Student: The target is the phosphocarrier protein HPr: MYSVEVMLQNESGLHARPASQFVFISSKYKSTITVVKDGKEYNGKSILGILSMGAIKGVKLIIKAEGEDEKEAVEALVSIINSNFGE

The starting design is an antibody Fv: VH: QVQLVQSGAEVKKPGSSVKVSCKASGGSFSNSLISWVRQAPGQGLEYLGEVLVGGSFKNYNKKFKGRVTITADKSTSTAYMELSSLRSEDTAVYYCARFDLGDIEIKGPFEYWGQGTMVTVSS VL: DVVMTQSPLSLPVTLGQPASISCRSSQSLLDDDGDNQLNWFQQRPGQSPRRLIYKASNRDSGVPDRFSGSGSGTDFTLKISRVEAEDVGVYYCMQYMGVDRTFGQGTKLEIK

A model of the two together, with the target as the first chain:
Amino acid sequence: MYSVEVMLQNESGLHARPASQFVFISSKYKSTITVVKDGKEYNGKSILGILSMGAIKGVKLIIKAEGEDEKEAVEALVSIINSNFGE
Amino acid sequence: QVQLVQSGAEVKKPGSSVKVSCKASGGSFSNSLISWVRQAPGQGLEYLGEVLVGGSFKNYNKKFKGRVTITADKSTSTAYMELSSLRSEDTAVYYCARFDLGDIEIKGPFEYWGQGTMVTVSS
Amino acid sequence: DVVMTQSPLSLPVTLGQPASISCRSSQSLLDDDGDNQLNWFQQRPGQSPRRLIYKASNRDSGVPDRFSGSGSGTDFTLKISRVEAEDVGVYYCMQYMGVDRTFGQGTKLEIK
């Protein structure tokens, strides 16, 4: 299992476009991907799950993955978060 | 409107390299997945690889054994595909395709296509 | 690796008659939201490919309603209810489950 804590810095947070980008990238990896917000777990490969988080700018998230590509998955997701989803 | 304009046709010798450009306009280039696909004469479509602009995601078709390099330049809104160690069987039309991740509904890859670039490899 | 198999590979059709193209995947294309990661493309002679159908059953913008897609999991079908002359070309299914993209072999539709 591999995990990294990140903070959302983009104006939109994990809404609409950023949520769609996150789920698309997440779905490319074989690992199970979980996003943790305020101690609650969300399926990182589900657009409905990610949108339901209500994650806004400044929120801290834990990006967790478990599987054969767990490190690559987390690093790709952290990268898109740190690039502010191209905002 | 989203448009993809590719560089012109190329004639190359075996063993050399080719670099095809794909200039994007419209939409947000930083929210794009840029993919490359080729089509040999009379044959089907073959995926080469892709890059997420503004992120670290890349993928290459392993069939090409590291001969393909895909890059993007945000300042010029241009993606590039370089194929090295050319062989006659690399003769094909090369397409770039764009998938805009900025839409709320993600409809999947290859949303917009370039016009294609003919690469001919001959002695 | 996901293998995509189309049938038939050659499809001569009389103008105004229906056409049906099958696409089979070696693995399920159903994602965690219940969407199939399968698109259909049309390539007219001398042109770049064009997306027709996304997520197995949704028509893309500007695609005539005589085109429809169906199926789920591993078996998918593209139907044209009444073939027109402009429908001549090659049709491809393509899967995008995971990191790779795999096309079917293509189905060449011709007017006989």
């Amino acid at each position: 299992m591999y995990s990294v804590e990140v903070m959302l810095q983009n104006e939109s947070g994990l809404h609409a476009r950023p949520a769609s980008q996150f789920v698309f990238i997440s779905s490319k990896y074989k690992s199970t991907i979980t996003v943790v917000k305020d101690g609650k777990e969300y399926n990182g490969k589900s657009i409905l799950g990610i949108l339901s988080m209500g994650a806004i700018k400044g929120v801290k998230l834990i990006i967790k993955a478990e599987g054969e590509d767990e490190k690559e998955a987390v690093e790709a997701l952290v990268s898109i978060i740190n690039s502010n989803f191209g905002e | 409107q989203v448009q993809l304009v590719q560089s012109g046709a190329e004639v190359k010798k075996p063993g050399s390299s080719v670099k095809v450009s794909c200039k994007a306009s419209g939409g947000s280039f930083s929210n794009s997945l840029i993919s490359w696909v080729r089509q040999a004469p009379g044959q089907g479509l073959e995926y080469l690889g892709e890059v997420l602009v503004g992120g670290s995601f890349k993928n290459y078709n392993k069939k090409f054994k590291g001969r393909v390099t895909i890059t993007a330049d945000k300042s010029t809104s241009t993606a590039y595909m370089e194929l090295s160690s050319l062989r006659s069987e690399d003769t094909a039309v090369y397409y770039c395709a764009r998938f805009d991740l900025g839409d709320i509904e993600i409809k999947g890859p290859f949303e917009y296509w370039g016009q294609g670039t003919m690469v001919t490899v001959s002695s | 690796d996901v293998v995509m198999t189309q049938s038939p590979l050659s499809l001569p059709v009389t103008l105004g008659q229906p056409a049906s193209i099958s696409c089979r995947s070696s693995q399920s294309l159903l994602d965690d939201d219940g969407d199939n990661q399968l698109n259909w493309f049309q390539q007219r002679p001398g042109q770049s490919p064009r997306r027709l159908i996304y997520k197995a059953s949704n028509r893309d913008s500007g695609v005539p309603d005589r085109f429809s897609g169906s199926g789920s999991g591993t078996d998918f079908t593209l139907k044209i209810s009444r073939v027109e002359a402009e429908d001549v070309g090659v049709y491809y299914c393509m899967q995008y489950m995971g990191v790779d993209r795999t096309f079917g072999q293509g189905t060449k539709l011709e007017i006989k």

How does it sit?

Tutor: All structures and binding outcomes here are computed, not measured. Numbering runs sequentially along each chain. Heavy-chain L33, F99 and L101 gather around F24 on a target helix, while heavy-chain L52 and F57 cover target I25. Light-chain D32 and D33 hydrogen-bond to target N43 and S46, respectively. Target K28 lies against light-chain V99, near the like charge of light-chain R101.

Student: What does heavy-chain F to Y at position 99 do?

Tutor: Predicted affinity is essentially unchanged. Either ring rests on target F24, and the added hydroxyl finds no partner on the target. The starting design remains the running best.

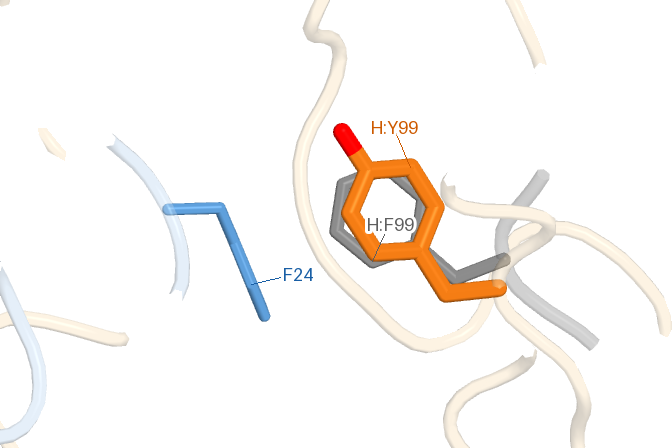
Heavy-chain F to Y at position 99 beside target F24, with the old side chain gray, the new one orange and target residues blue. In every panel, a dashed line is a polar contact in that particular model; only those that persist from model to model count as bonds in the text.

Student: And light-chain Q to Y at position 37 with G to K at position 98?

Tutor: That mutant is a predicted loss. Originally, Q37 has no steady target contact and G98 only grazes target S27 and K28. The mutant cannot be placed reliably, so contacts cannot explain the result.

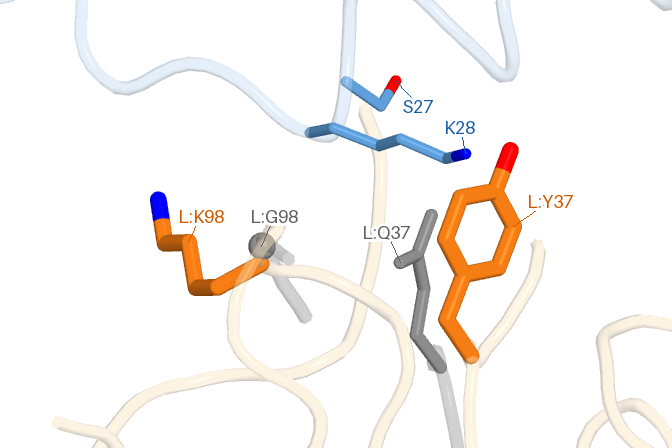
Light-chain Q to Y at position 37 and G to K at position 98, with target S27 and K28.

Student: How about heavy-chain L to I at position 101 with P to N at position 109?

Tutor: The pair is expected to reduce affinity. L101 lies against target Q21 and F24, and P109 brushes F24. Disturbing that fit may be costly, but the new pose is uncertain and neither mutation is isolated.

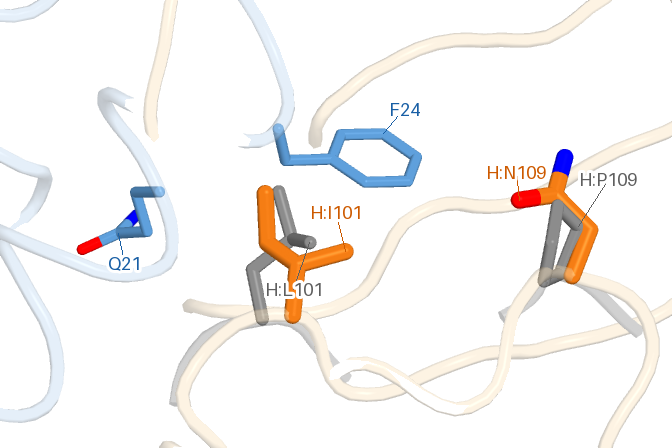
Heavy-chain L to I at position 101 and P to N at position 109, with target Q21 and F24.

Student: What about heavy-chain G to V at position 55?

Tutor: It gives a large predicted gain. Glycine has no steady contact, whereas valine reaches target I80 and F85, probably covering a hydrophobic patch. Heavy-chain G102, D103 and I106 also gain contacts, although heavy-chain S56 lets go of target S79, and heavy-chain F99 of target F24. This becomes the running best.

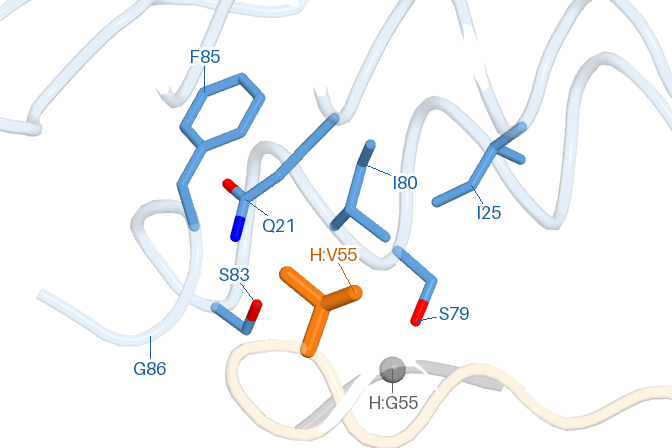
Heavy-chain G to V at position 55, with target residues including I80 and F85.

Student: And heavy-chain G to E at position 102 with D to F at position 103?

Tutor: Together they bring a predicted loss. The backbone hydrogen bond from G102 to target S20 disappears, as does D103's packing on target A16. The larger replacements hardly meet the target, suggesting that the loop fits less well.

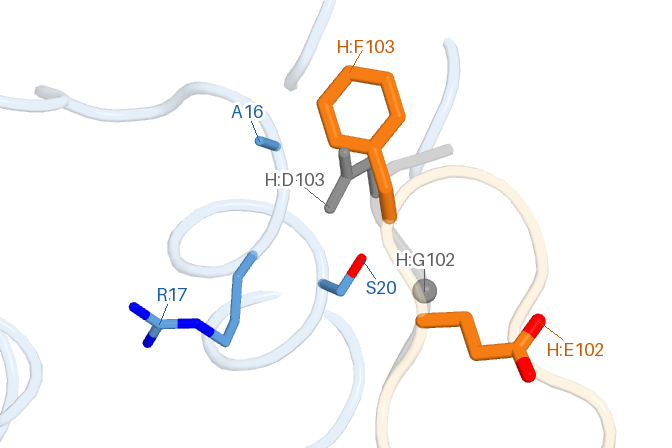
Heavy-chain G to E at position 102 and D to F at position 103, with target A16, R17 and S20.

Student: What happens with light-chain V to K at position 99?

Tutor: It is expected to enhance affinity. Lysine keeps valine's contact with target K28, adds target Y29 and forms a salt bridge with target E72. Its long chain apparently supplies packing while carrying its charge to the acid. The running best now includes it.

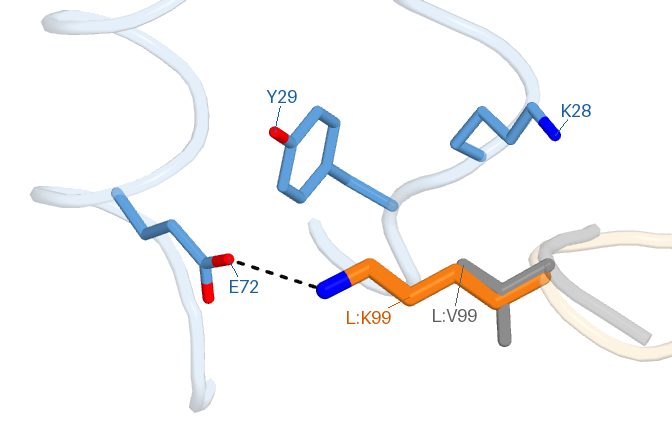
Light-chain V to K at position 99, with target K28, Y29 and E72.

Student: And heavy-chain N to S at position 31?

Tutor: The prediction is about level. Serine still touches target R17 but loses the hydrogen bond. That bond and some contacts lost elsewhere seem to matter little here. N31 stays.

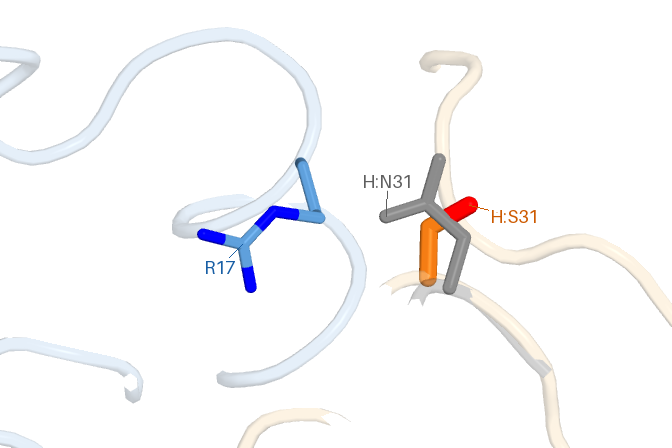
Heavy-chain N to S at position 31, with target R17.

Student: How does heavy-chain V to T at position 55 fare?

Tutor: It is a predicted loss. Threonine keeps target I80 but loses F85, and the returning hydrogen bond from heavy-chain S56 to target S79 does not compensate. Threonine is shaped like valine, with a hydroxyl replacing a methyl, so polarity is the likely problem.

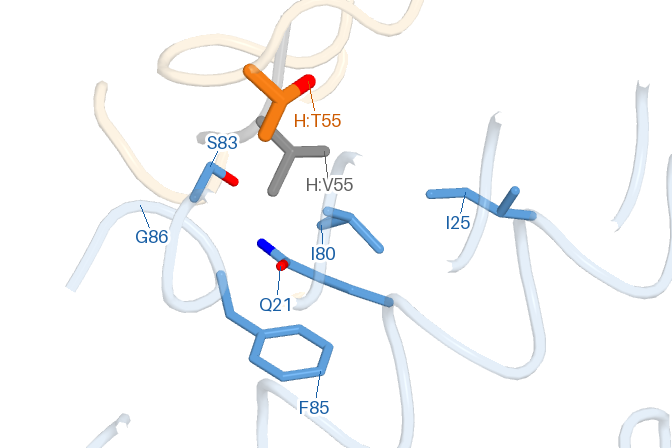
Heavy-chain V to T at position 55, with target residues including I80 and F85.

Student: What about heavy-chain V to Y at position 55 with light-chain D to L at position 33?

Tutor: This mutant is expected to reduce affinity greatly. The pose shifts, and tyrosine trades target F85 for S83 and the G86 backbone. Leucine lies against target I47 and L48 but cannot reproduce aspartate's hydrogen bonds to target S46 and the I47 backbone. Either mutation could contribute.

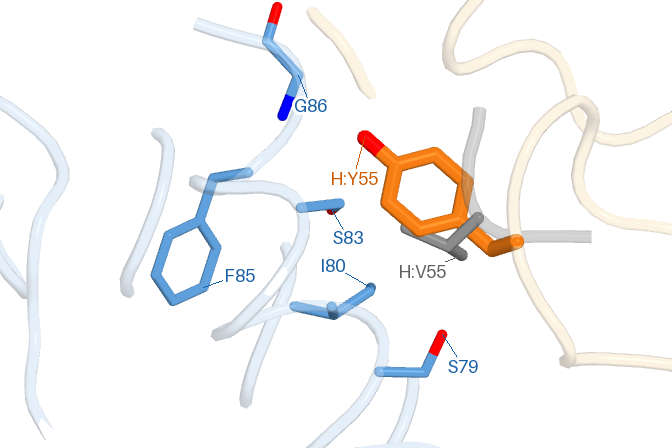
Heavy-chain V to Y at position 55, with the old binder overlaid on the new pose near target I80, S83, F85 and G86.

Student: And heavy-chain L to V at position 33 with G to S at position 54?

Tutor: The result is a predicted gain. Valine keeps the contact with target F24, which heavy-chain F99 regains. Serine hydrogen-bonds to target Q21, which glycine only skims. The new bond may help, but the credit cannot be divided. Both mutations join the running best.

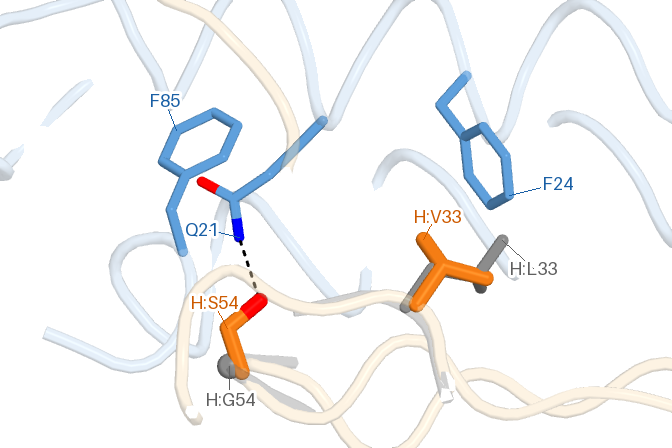
Heavy-chain L to V at position 33 and G to S at position 54, with target Q21, F24 and F85.

Student: What follows from heavy-chain V to K at position 33 with L to V at position 52?

Tutor: A large predicted loss. Both still touch target F24, but the shorter V52 gives up target Q21 and I25, and light-chain K99 loses its salt bridge. Reduced packing and a charge beside a hydrophobic ring are both plausible causes.

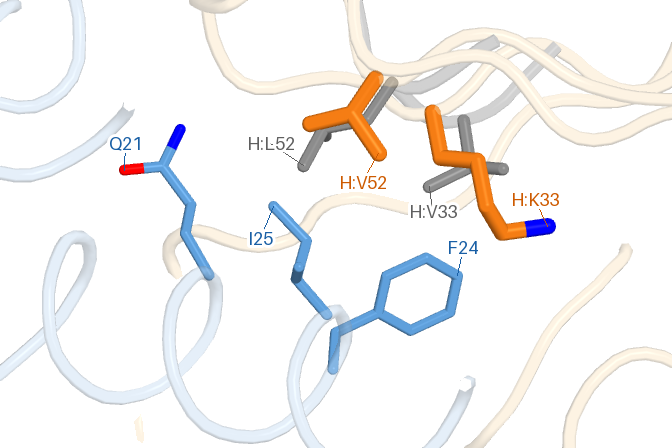
Heavy-chain V to K at position 33 and L to V at position 52, with target Q21, F24 and I25.

Student: And light-chain G to P at position 98?

Tutor: Proline is expected to reduce affinity. Like glycine, it only grazes target S27 and K28, so contacts offer no explanation. The loop may need a backbone shape that glycine adopts more easily.

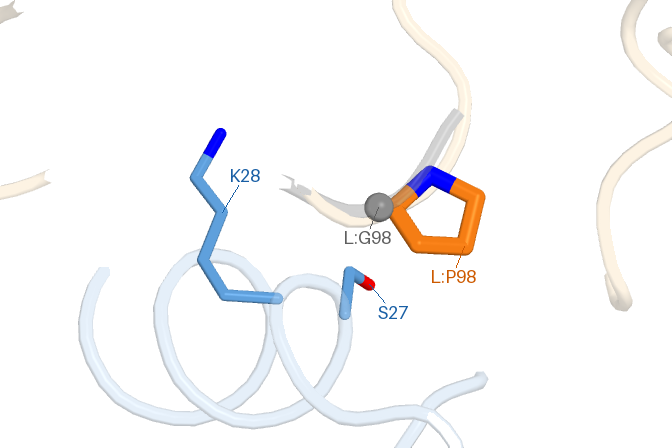
Light-chain G to P at position 98, with target S27 and K28.

Student: How about heavy-chain I to D at position 104?

Tutor: Predicted affinity hardly moves. Isoleucine rests on target L51, whereas aspartate only brushes it, S20 and I47. That packing appears dispensable, though the running best keeps I104.

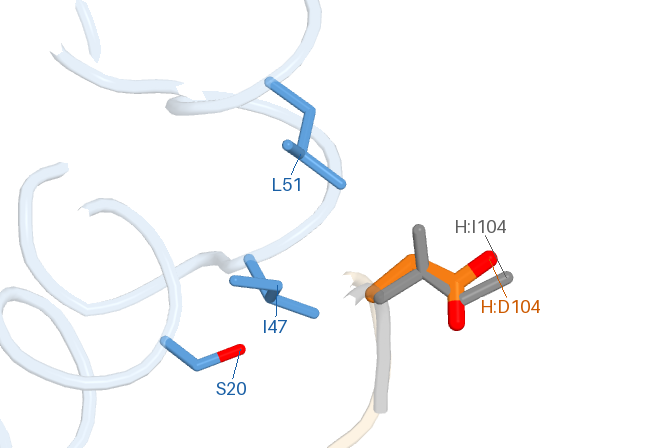
Heavy-chain I to D at position 104, with target S20, I47 and L51.

Student: And heavy-chain F to Y at position 57 with light-chain D to S at position 32?

Tutor: No clear change is predicted. Tyrosine keeps the ring's contacts with target I25, K28 and Y29 and adds a hydrogen bond to Y29. Serine keeps the bond to target N43 but loses packing there and on K45. The effects may be small or may cancel, and neither mutation is kept.

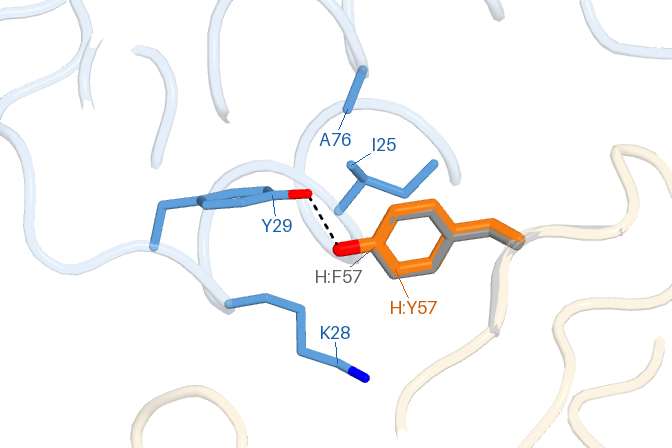
Heavy-chain F to Y at position 57, with target I25, K28, Y29 and A76.

Student: What does heavy-chain V to Y at position 55 do alone?

Tutor: It causes a large predicted loss. Tyrosine keeps target I80 and adds S79 and S83, but leaves F85, and light-chain K99 loses its salt bridge. The ring is probably too bulky for the space valine fills.

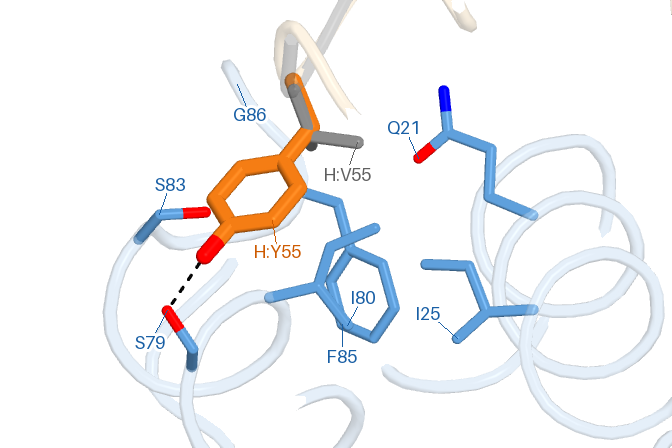
Heavy-chain V to Y at position 55, with target residues including S79, I80, S83 and F85.

Student: And light-chain K to V at position 99?

Tutor: The reversal is expected to reduce affinity. Valine retains target K28 but loses Y29 and the E72 salt bridge, and heavy-chain E50 loses its bridge to target K28. This supports the value of lysine's reach and charge.

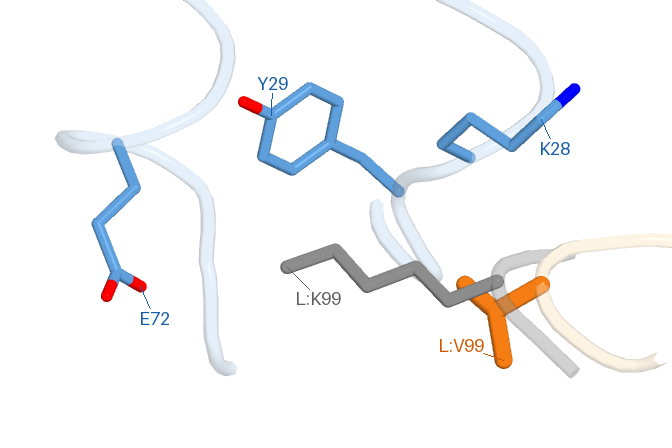
Light-chain K to V at position 99, with target K28, Y29 and E72.

Student: What about light-chain D to K at position 32?

Tutor: That is a predicted loss. Aspartate hydrogen-bonds to target N43 and lies against K45, while lysine scarcely meets N43. Repulsion from target K45 may add to the cost of the lost bond.

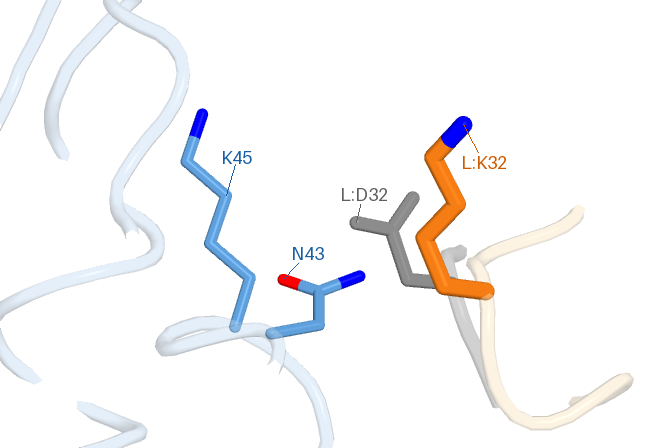
Light-chain D to K at position 32, with target N43 and K45.

Student: Which design is best overall?

Tutor: It combines heavy-chain L to V at position 33, G to S at position 54 and G to V at position 55 with light-chain V to K at position 99. It shows a large predicted gain over the start, with a confidently modelled interface.

Its sequence is: VH: QVQLVQSGAEVKKPGSSVKVSCKASGGSFSNSVISWVRQAPGQGLEYLGEVLVSVSFKNYNKKFKGRVTITADKSTSTAYMELSSLRSEDTAVYYCARFDLGDIEIKGPFEYWGQGTMVTVSS VL: DVVMTQSPLSLPVTLGQPASISCRSSQSLLDDDGDNQLNWFQQRPGQSPRRLIYKASNRDSGVPDRFSGSGSGTDFTLKISRVEAEDVGVYYCMQYMGKDRTFGQGTKLEIK

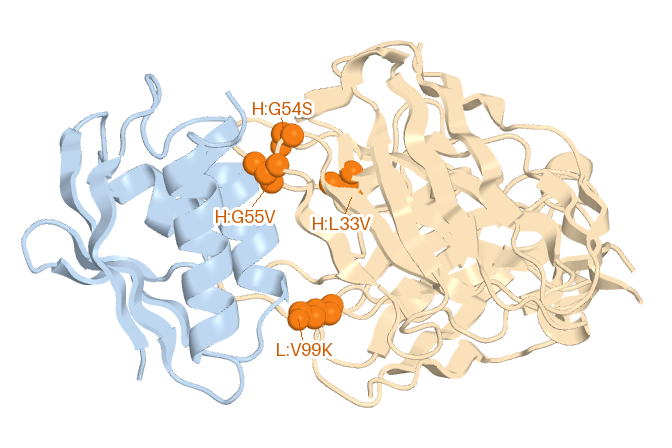
The whole final complex, with the target pale blue, the binder pale orange and side chains that differ from the start as orange spheres.

Student: So what does this target want from a binder?

Tutor: The predictions favor hydrophobic cover for the helix bearing target F24 and I25, supplied by heavy-chain V33, L52, F57, F99, L101 and I106. The clearest preferences are a compact nonpolar side chain at heavy-chain position 55, against target I80 and F85, and a long positive one at light-chain position 99, reaching target E72. Around these, the favored design makes hydrogen bonds through heavy-chain S54 and the G102 backbone, and through light-chain D32 and D33.

The predictions argue against polar or bulky residues at heavy-chain position 55, lysine at light-chain position 32 and proline at light-chain position 98. Less certainly, because these mutations come in pairs, they discourage adding charge at heavy-chain position 33, shortening heavy-chain L52 and enlarging heavy-chain G102 and D103.